# Designing a minibinder against a Paenibacillus thioredoxin

An arginine stands out on one face of a Paenibacillus thioredoxin, a lone positive side chain in a largely helical site of leucine, isoleucine, valine and their neighbours. That face is the target of our 69-residue helical minibinder.

Target sequence: MIEISELQLKAAQVQSQSLSAVELFFRQWDAVFIHSPFCGTCQLASRMLNIVEVTNPKLEIAAVNVSSIPVWVNALRIESVPCLLVWDHREGMGSVDKIYAFHSVSHIYERLNPRREEETSS

Starting binder: PRESLREALVDRLLDALVRRQGVSRPVAERMVEKLFRIIGGQSPELQLDVIEFFRRHPGLLFRFLRRHQ

Here is the predicted structure of the unmutated complex.
């Protein structure tokens, strides 16, 4: 996962605080992982996401330290960390899913690749 | 009981590699050994989770192992 720089996040938050601008910024990636260095469960979630990302080179996941986006946490209504923001690029704006439960690597993979899961399932 | 579950899941992963991916048994065993060298430092629960994931998606194991060469 690529950690989005605090400088880039600060600049983007100054320019816009609207939900649609936040979504437009984050839709550059297929998913965004909201984490904290003080969150033990975030380390496990990060390891799961790294496994999924390594297996799919087309999948781009960004990581964001929650303390770097206080304004956008409010706009997105992020309730806790870890949180994975997921967009279906075939859907319009306002379609973000927020995932707080990291049940398994398979569960996360299916949430990030629902079409692929259907294609490989027998 | 966890070691017994791990052995059962490993056997299923080897079977999936052989039958679904067409990999020879010796090659499948080497792939699984490499997998455990990569994830061996993770918790037993995450290791089991990863084994089950690749059993369901054995083709993805090739990509995972290439990224860790």
């Amino acid at each position: 996962m690529i950690e989005i720089s605090e400088l880039q996040l600060k600049a983007a938050q100054v320019q816009s605080q609207s939900l649609s601008a936040v979504e437009l910024f984050f839709r550059q990636w297929d998913a965004v992982f909201i984490h904290s260095p003080f969150c033990g469960t975030c380390q496990l979630a990060s390891r799961m996401l790294n496994i999924v990302e390594v297996t799919n080179p087309k999948l781009e996941i960004a990581a964001v330290n929650v303390s770097s986006i206080p304004v956008w946490v409010n706009a997105l209504r992020i309730e806790s960390v870890p949180c994975l923001l997921v967009w279906d690029h075939r859907e319009g704006m306002g379609s973000v899913d927020k995932i707080y439960a990291f049940h398994s690597v398979s569960h996360i993979y299916e949430r990030l690749n629902p079409r692929r899961e259907e294609e490989t399932s027998s | 009981p966890r070691e017994s579950l791990r052995e059962a899941l490993v056997d299923r992963l080897l079977d999936a590699l052989v039958r679904r991916q067409g990999v020879s048994r010796p090659v499948a065993e080497r792939m699984v050994e490499k997998l455990f060298r990569i994830i061996g430092g993770q918790s037993p629960e995450l290791q089991l989770d990863v084994i089950e994931f690749f059993r369901r998606h054995p083709g993805l194991l090739f990509r995972f192992l290439r990224r860790h060469q």

Every structure and binding effect here is computed by a predictive model, not measured. Each candidate makes replacements in the template, the best binder so far, and is compared with it.

## Aspartate 49 to glutamine

The binder's Asp49, on its third helix, rests against the target's Ser104 and Val105 and hydrogen bonds to the Val105 backbone. With glutamine here, predicted binding is severely impaired. The hydrogen bond survives, but the packing against Val105 goes. A short, negative side chain probably suits this exposed backbone better than a longer, neutral one.

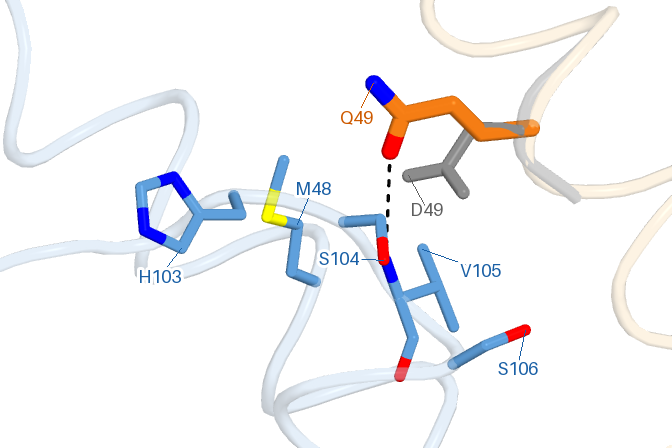
Aspartate 49 to glutamine near Ser104 and Val105, with the old side chain gray, the new one orange and target residues blue. These views use one predicted model apiece and draw its polar contacts as dashes; the text follows the consensus of the predictions, so the two can differ.

## Phenylalanine 53 to asparagine, phenylalanine 64 to methionine

Phe53, on the third helix, covers the target's Val105, Ser106 and Tyr109, while Phe64, on the fourth, covers its Ile51, Val54 and Thr55. All told, this variant is predicted to bind far more weakly. The model cannot place it reliably, perhaps because both rings bury nonpolar surface.

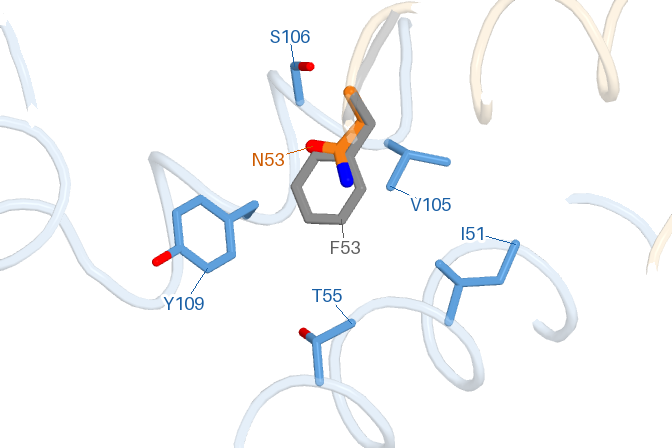
Phenylalanine 53 to asparagine, overlaid on the template's pose near the target's Val105, Ser106 and Tyr109.

## Leucine 46 to arginine, phenylalanine 53 to lysine

Leu46, on the third helix, touches the target's Leu44 and Arg47, and Phe53 lies against its Val105, Ser106 and Tyr109. Once both replacements are in, expected affinity is much lower. No dependable complex emerges. Charge on nonpolar surface, or repulsion from Arg47, could be responsible.

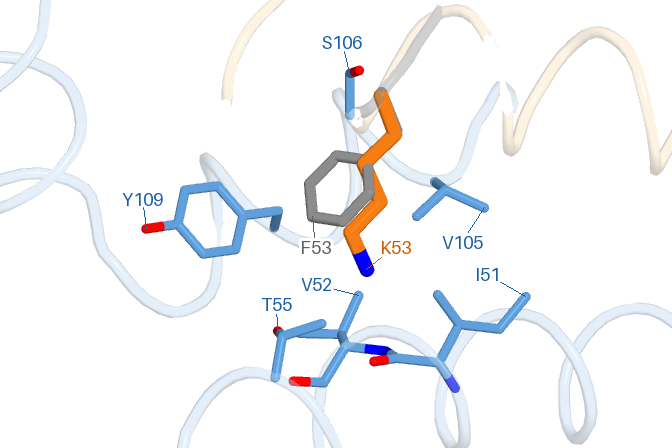
Phenylalanine 53 to lysine, overlaid on the template's pose near the target's Ile51, Val105 and Tyr109.

## Phenylalanine 54 to isoleucine, arginine 63 to methionine

Both residues touch the target's Thr55, and Arg63, on the fourth helix, also hydrogen bonds to its backbone. In the model, this candidate engages the target less tightly than the template does. Ile54 loses steady contact, and Met63 keeps only the packing. The binder's Phe53 now reaches Thr55, apparently without making up the difference.

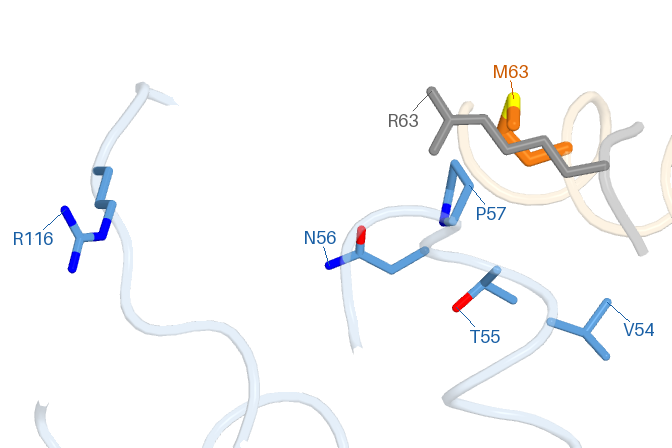
Arginine 63 to methionine near the target's Val54, Thr55 and Pro57.

## Arginine 20 to lysine

Arg20, on the first helix, has no lasting contact with the target. Predicted binding is essentially preserved. Lysine makes none either, and it keeps the charge, so the template stays.

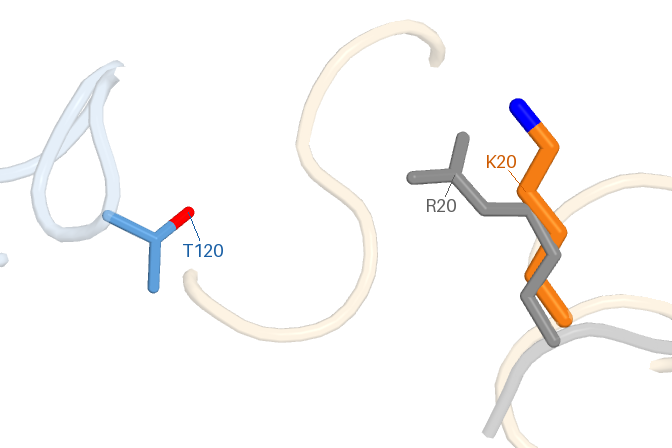
Arginine 20 to lysine, shown with the target's Thr120.

## Leucine 46 to tyrosine, arginine 63 to isoleucine

Leu46 meets the target's Leu44 and Arg47, and Arg63 holds its Thr55. Overall, the variant is expected to bind about the same, and the template stands. Tyr46 extends to the target's Ile51, while Ile63 touches Thr55 without the hydrogen bond. Gains and losses may cancel.

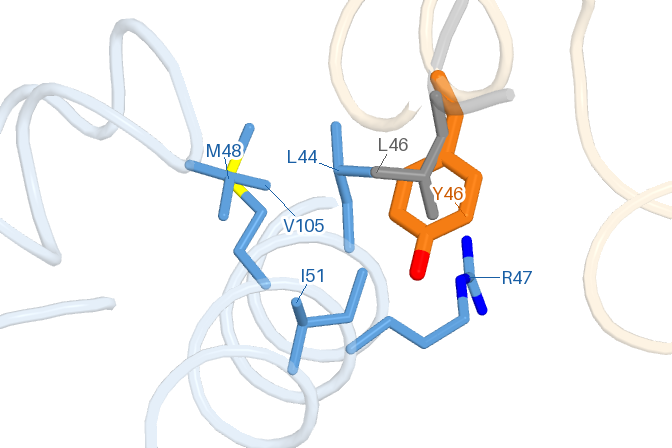
Leucine 46 to tyrosine near the target's Leu44, Arg47 and Ile51.

## Isoleucine 39 to leucine, glutamine 42 to glutamate

Ile39, on the second helix, makes no steady target contact, and Gln42, in the following loop, hydrogen bonds to the target's Arg47. With both replacements, predicted affinity is higher, and this becomes the template. Leu39 remains off the interface, but Glu42 forms a salt bridge with Arg47. The charge pair is the likelier cause, though it is not tested alone.

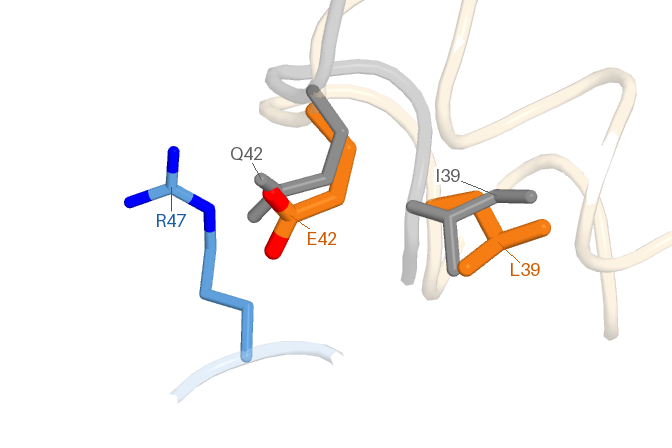
Glutamine 42 to glutamate and isoleucine 39 to leucine, with the target's Arg47.

## Phenylalanine 64 to valine

Phe64 spans the target's Ile51, Val54 and Thr55. The binder bearing valine is modelled to hold less tightly than the template. Val64 reaches only Val54, so it is probably too short to cover this patch.

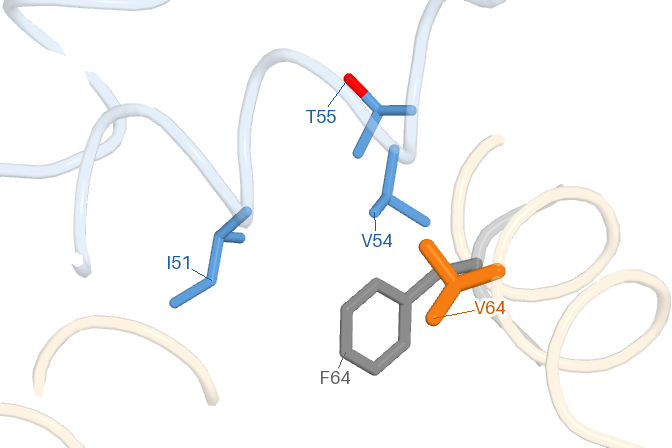
Phenylalanine 64 to valine near the target's Ile51, Val54 and Thr55.

## Glutamate 42 to aspartate, phenylalanine 53 to leucine

Glu42 pairs with the target's Arg47, and Phe53 sits against its Val105, Ser106 and Tyr109. Computed binding is roughly preserved, leaving the template as it is. Asp42 keeps the salt bridge. Leu53 still touches Val105 and Tyr109, and its backbone hydrogen bonds to Ser106. Each replacement seems to retain the chemistry that matters.

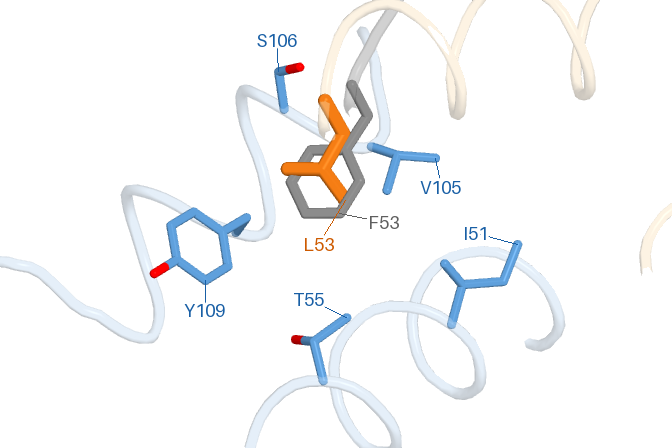
Phenylalanine 53 to leucine near the target's Val105, Ser106 and Tyr109.

## Glutamate 42 to lysine, arginine 56 to histidine

Glu42 bridges to the target's Arg47, while Arg56, on the third helix, only grazes its Ser106 in this template. Taken together, these are predicted to weaken binding greatly. Lys42 puts a positive charge beside Arg47, and His56 has no stable contact. Turning attraction into repulsion is the likely main cost.

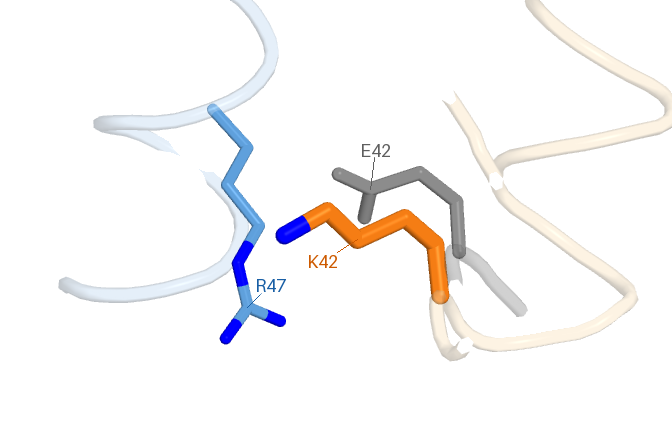
Glutamate 42 to lysine beside the target's Arg47.

## Aspartate 49 to phenylalanine

Asp49 nestles against the target's Ser104 and Val105, bonding to the latter's backbone. Once phenylalanine is in the sequence, expected affinity is far lower. The model finds no trustworthy placement. The ring cannot supply that hydrogen bond and may be too bulky.

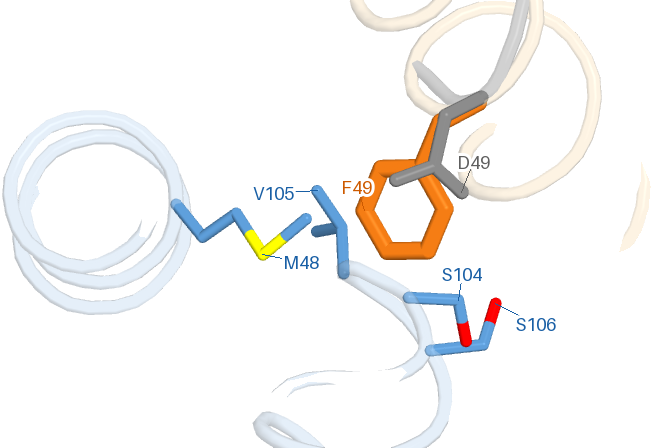
Aspartate 49 to phenylalanine, overlaid on the template's pose near the target's Met48, Ser104 and Val105.

## Leucine 60 to valine, arginine 63 to leucine

Leu60, on the fourth helix, touches the target's Thr55 and Tyr109, and Arg63 bonds to the Thr55 backbone. This candidate is predicted to engage less tightly than the template. Val60 falls short of Tyr109, and Leu63 only brushes the target's Val54 and Thr55. Both plausibly suffer from reduced reach.

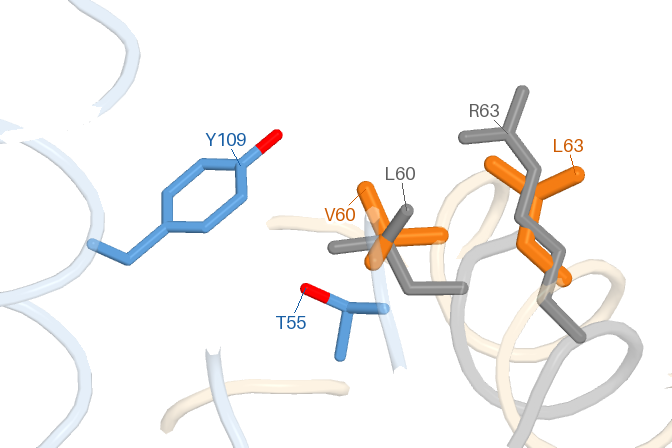
Arginine 63 to leucine and leucine 60 to valine near the target's Thr55 and Tyr109.

## Histidine 57 to phenylalanine

His57, in the loop between the third and fourth helices, leans on the target's Tyr109. Predicted binding improves, making this the new template. Phe57 keeps that partner, and the binder's Arg56 settles against the target's Ser106. A larger, less polar ring probably complements the tyrosine better.

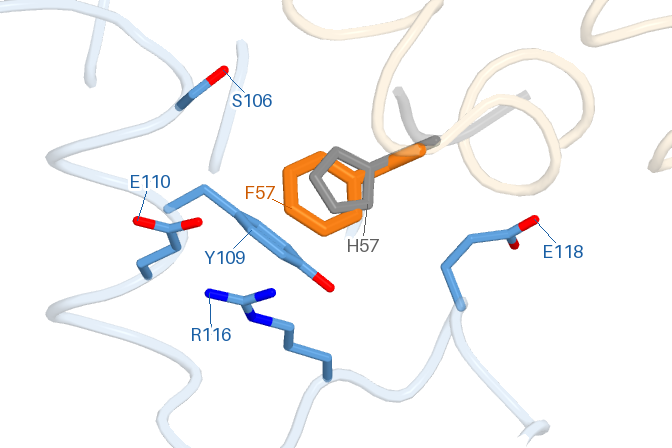
Histidine 57 to phenylalanine near the target's Ser106, Tyr109 and Glu110.

## Phenylalanine 53 to tyrosine, arginine 56 to lysine

Phe53 now touches the target's Ile51, Val105, Ser106 and Tyr109. Arg56 contacts its Ser106 and forms a salt bridge with its Glu110. On balance, the variant is expected to bind about as well, so the template stays. Tyr53 adds hydrogen bonds to the target's Thr55 and Asn56, while Lys56 loses the salt bridge. One change may offset the other.

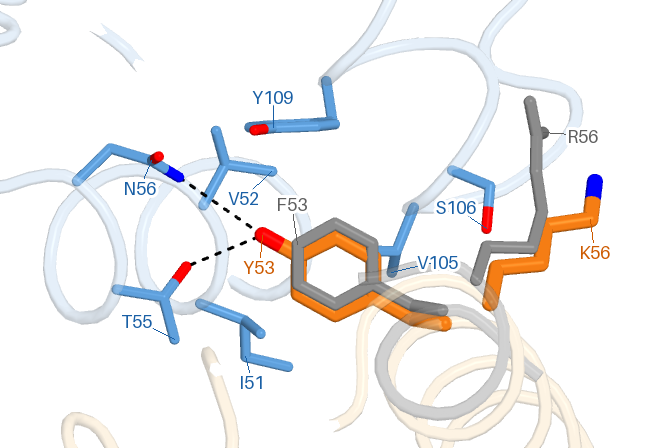
Phenylalanine 53 to tyrosine and arginine 56 to lysine near the target's Thr55, Asn56, Ser106 and Tyr109.

## Phenylalanine 53 to valine, arginine 63 to phenylalanine

Phe53 fills the space among the target's Ile51, Val105, Ser106 and Tyr109, and Arg63 holds its Thr55. With these replacements, computed affinity drops sharply. The binder's position becomes uncertain. Valine may underfill a space that leucine can occupy, although Phe63 could share the blame.

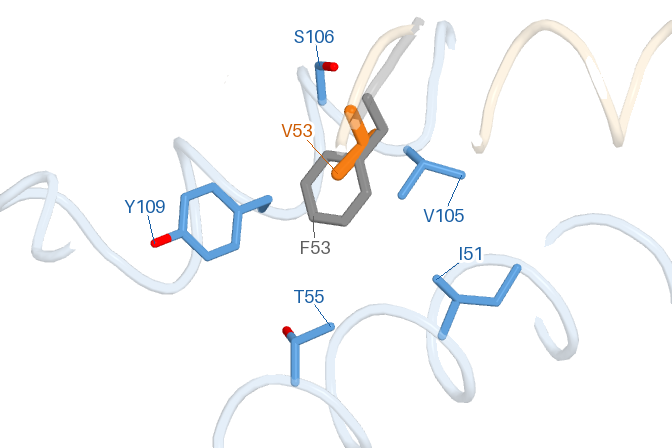
Phenylalanine 53 to valine, overlaid on the template's pose near the target's Ile51, Val105 and Tyr109.

## Leucine 46 to phenylalanine, phenylalanine 53 to tyrosine

Leu46 touches the target's Leu44, Arg47 and Ile51, and Phe53 lies between its Ile51 and Tyr109. The binder bearing both is predicted to engage more tightly and becomes the template. Phe46 trades Ile51 for the target's Met48, and the binder's Val50 picks up Ile51. Tyr53 again bonds to the target's Thr55 and Asn56, this time with the binder's Arg56 retained. Either replacement, or both, may account for the gain.

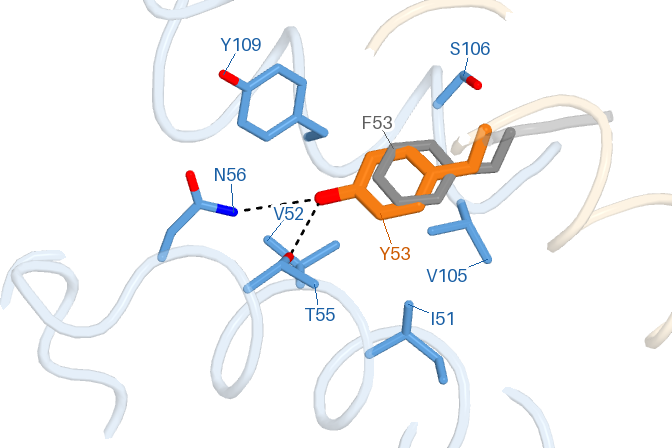
Phenylalanine 53 to tyrosine near the target's Ile51, Thr55, Asn56 and Tyr109.

## Phenylalanine 46 to methionine, phenylalanine 64 to tyrosine

Phe46 covers the target's Leu44, Arg47 and Met48, and Phe64 its Ile51 and Thr55. Modelled binding is impaired. Met46 misses Leu44, and the binder's Val50 leaves Ile51, while Tyr64 keeps its partners and adds the target's Val54. Thinner packing around position 46 is a plausible cause, but the hydroxyl of Tyr64 may also cost something.

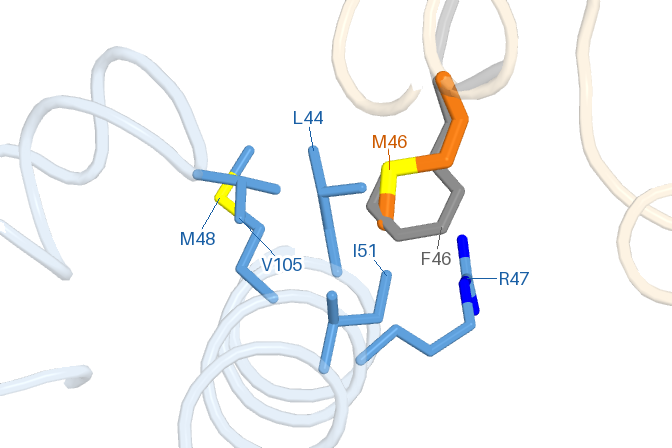
Phenylalanine 46 to methionine near the target's Leu44, Arg47 and Met48.

## Arginine 20 to methionine, phenylalanine 64 to alanine

Arg20 has no steady partner, whereas Phe64 rests on the target's Ile51 and Thr55. All told, this variant is predicted to bind much more weakly. Met20 stays off the interface, and Ala64 just skims the target's Val54 and Thr55. Losing the ring probably dominates, consistent with the valine result.

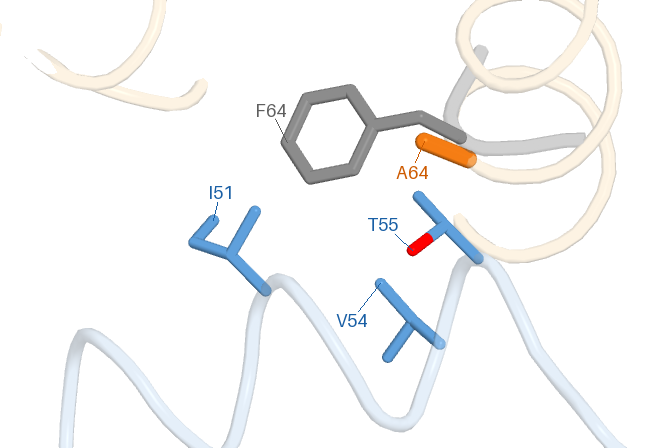
Phenylalanine 64 to alanine near the target's Ile51, Val54 and Thr55.

## The resulting design

The best design carries isoleucine 39 to leucine, glutamine 42 to glutamate, leucine 46 to phenylalanine, phenylalanine 53 to tyrosine and histidine 57 to phenylalanine. It is predicted to bind far better than the start, with a confidently modelled interface.

Final binder: PRESLREALVDRLLDALVRRQGVSRPVAERMVEKLFRILGGESPEFQLDVIEYFRRFPGLLFRFLRRHQ

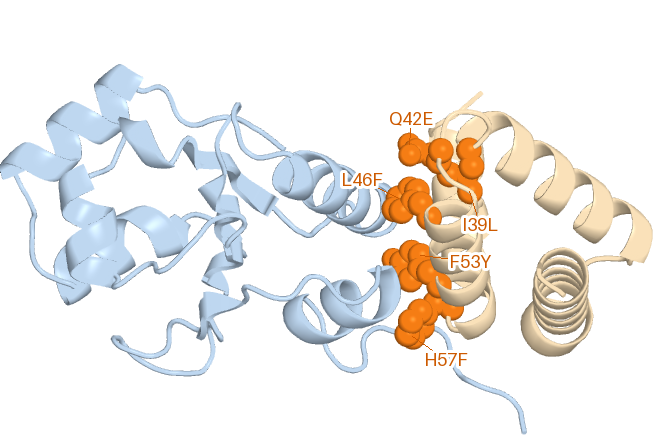
The final complex, with the target pale blue, the binder pale orange and side chains that differ from the start as orange spheres.

## What this target wants

The predictions favor a nonpolar core with well-placed charges around it. In that core, the binder does best with phenylalanine at 46 over the target's Leu44 and Met48, at 57 against its Tyr109, and at 64 over its Ile51 and Thr55. Binder position 53 suits a large hydrophobic side chain, with tyrosine adding hydrogen bonds. Phe54 and Leu60 appear worth keeping, though neither is replaced alone.

Around the core, the predictions favor an acid at binder position 42 facing the target's Arg47, and aspartate at 49 against its Val105 backbone. The binder's Arg56 pairs with the target's Glu110, and its Arg63 makes a backbone hydrogen bond to the target's Thr55 that seems useful but not essential.

They disfavor positive charge near the target's Arg47, glutamine or phenylalanine at binder position 49, and small side chains at 64. Candidates with asparagine, lysine or valine at 53 also fare badly in the model, though always alongside another replacement.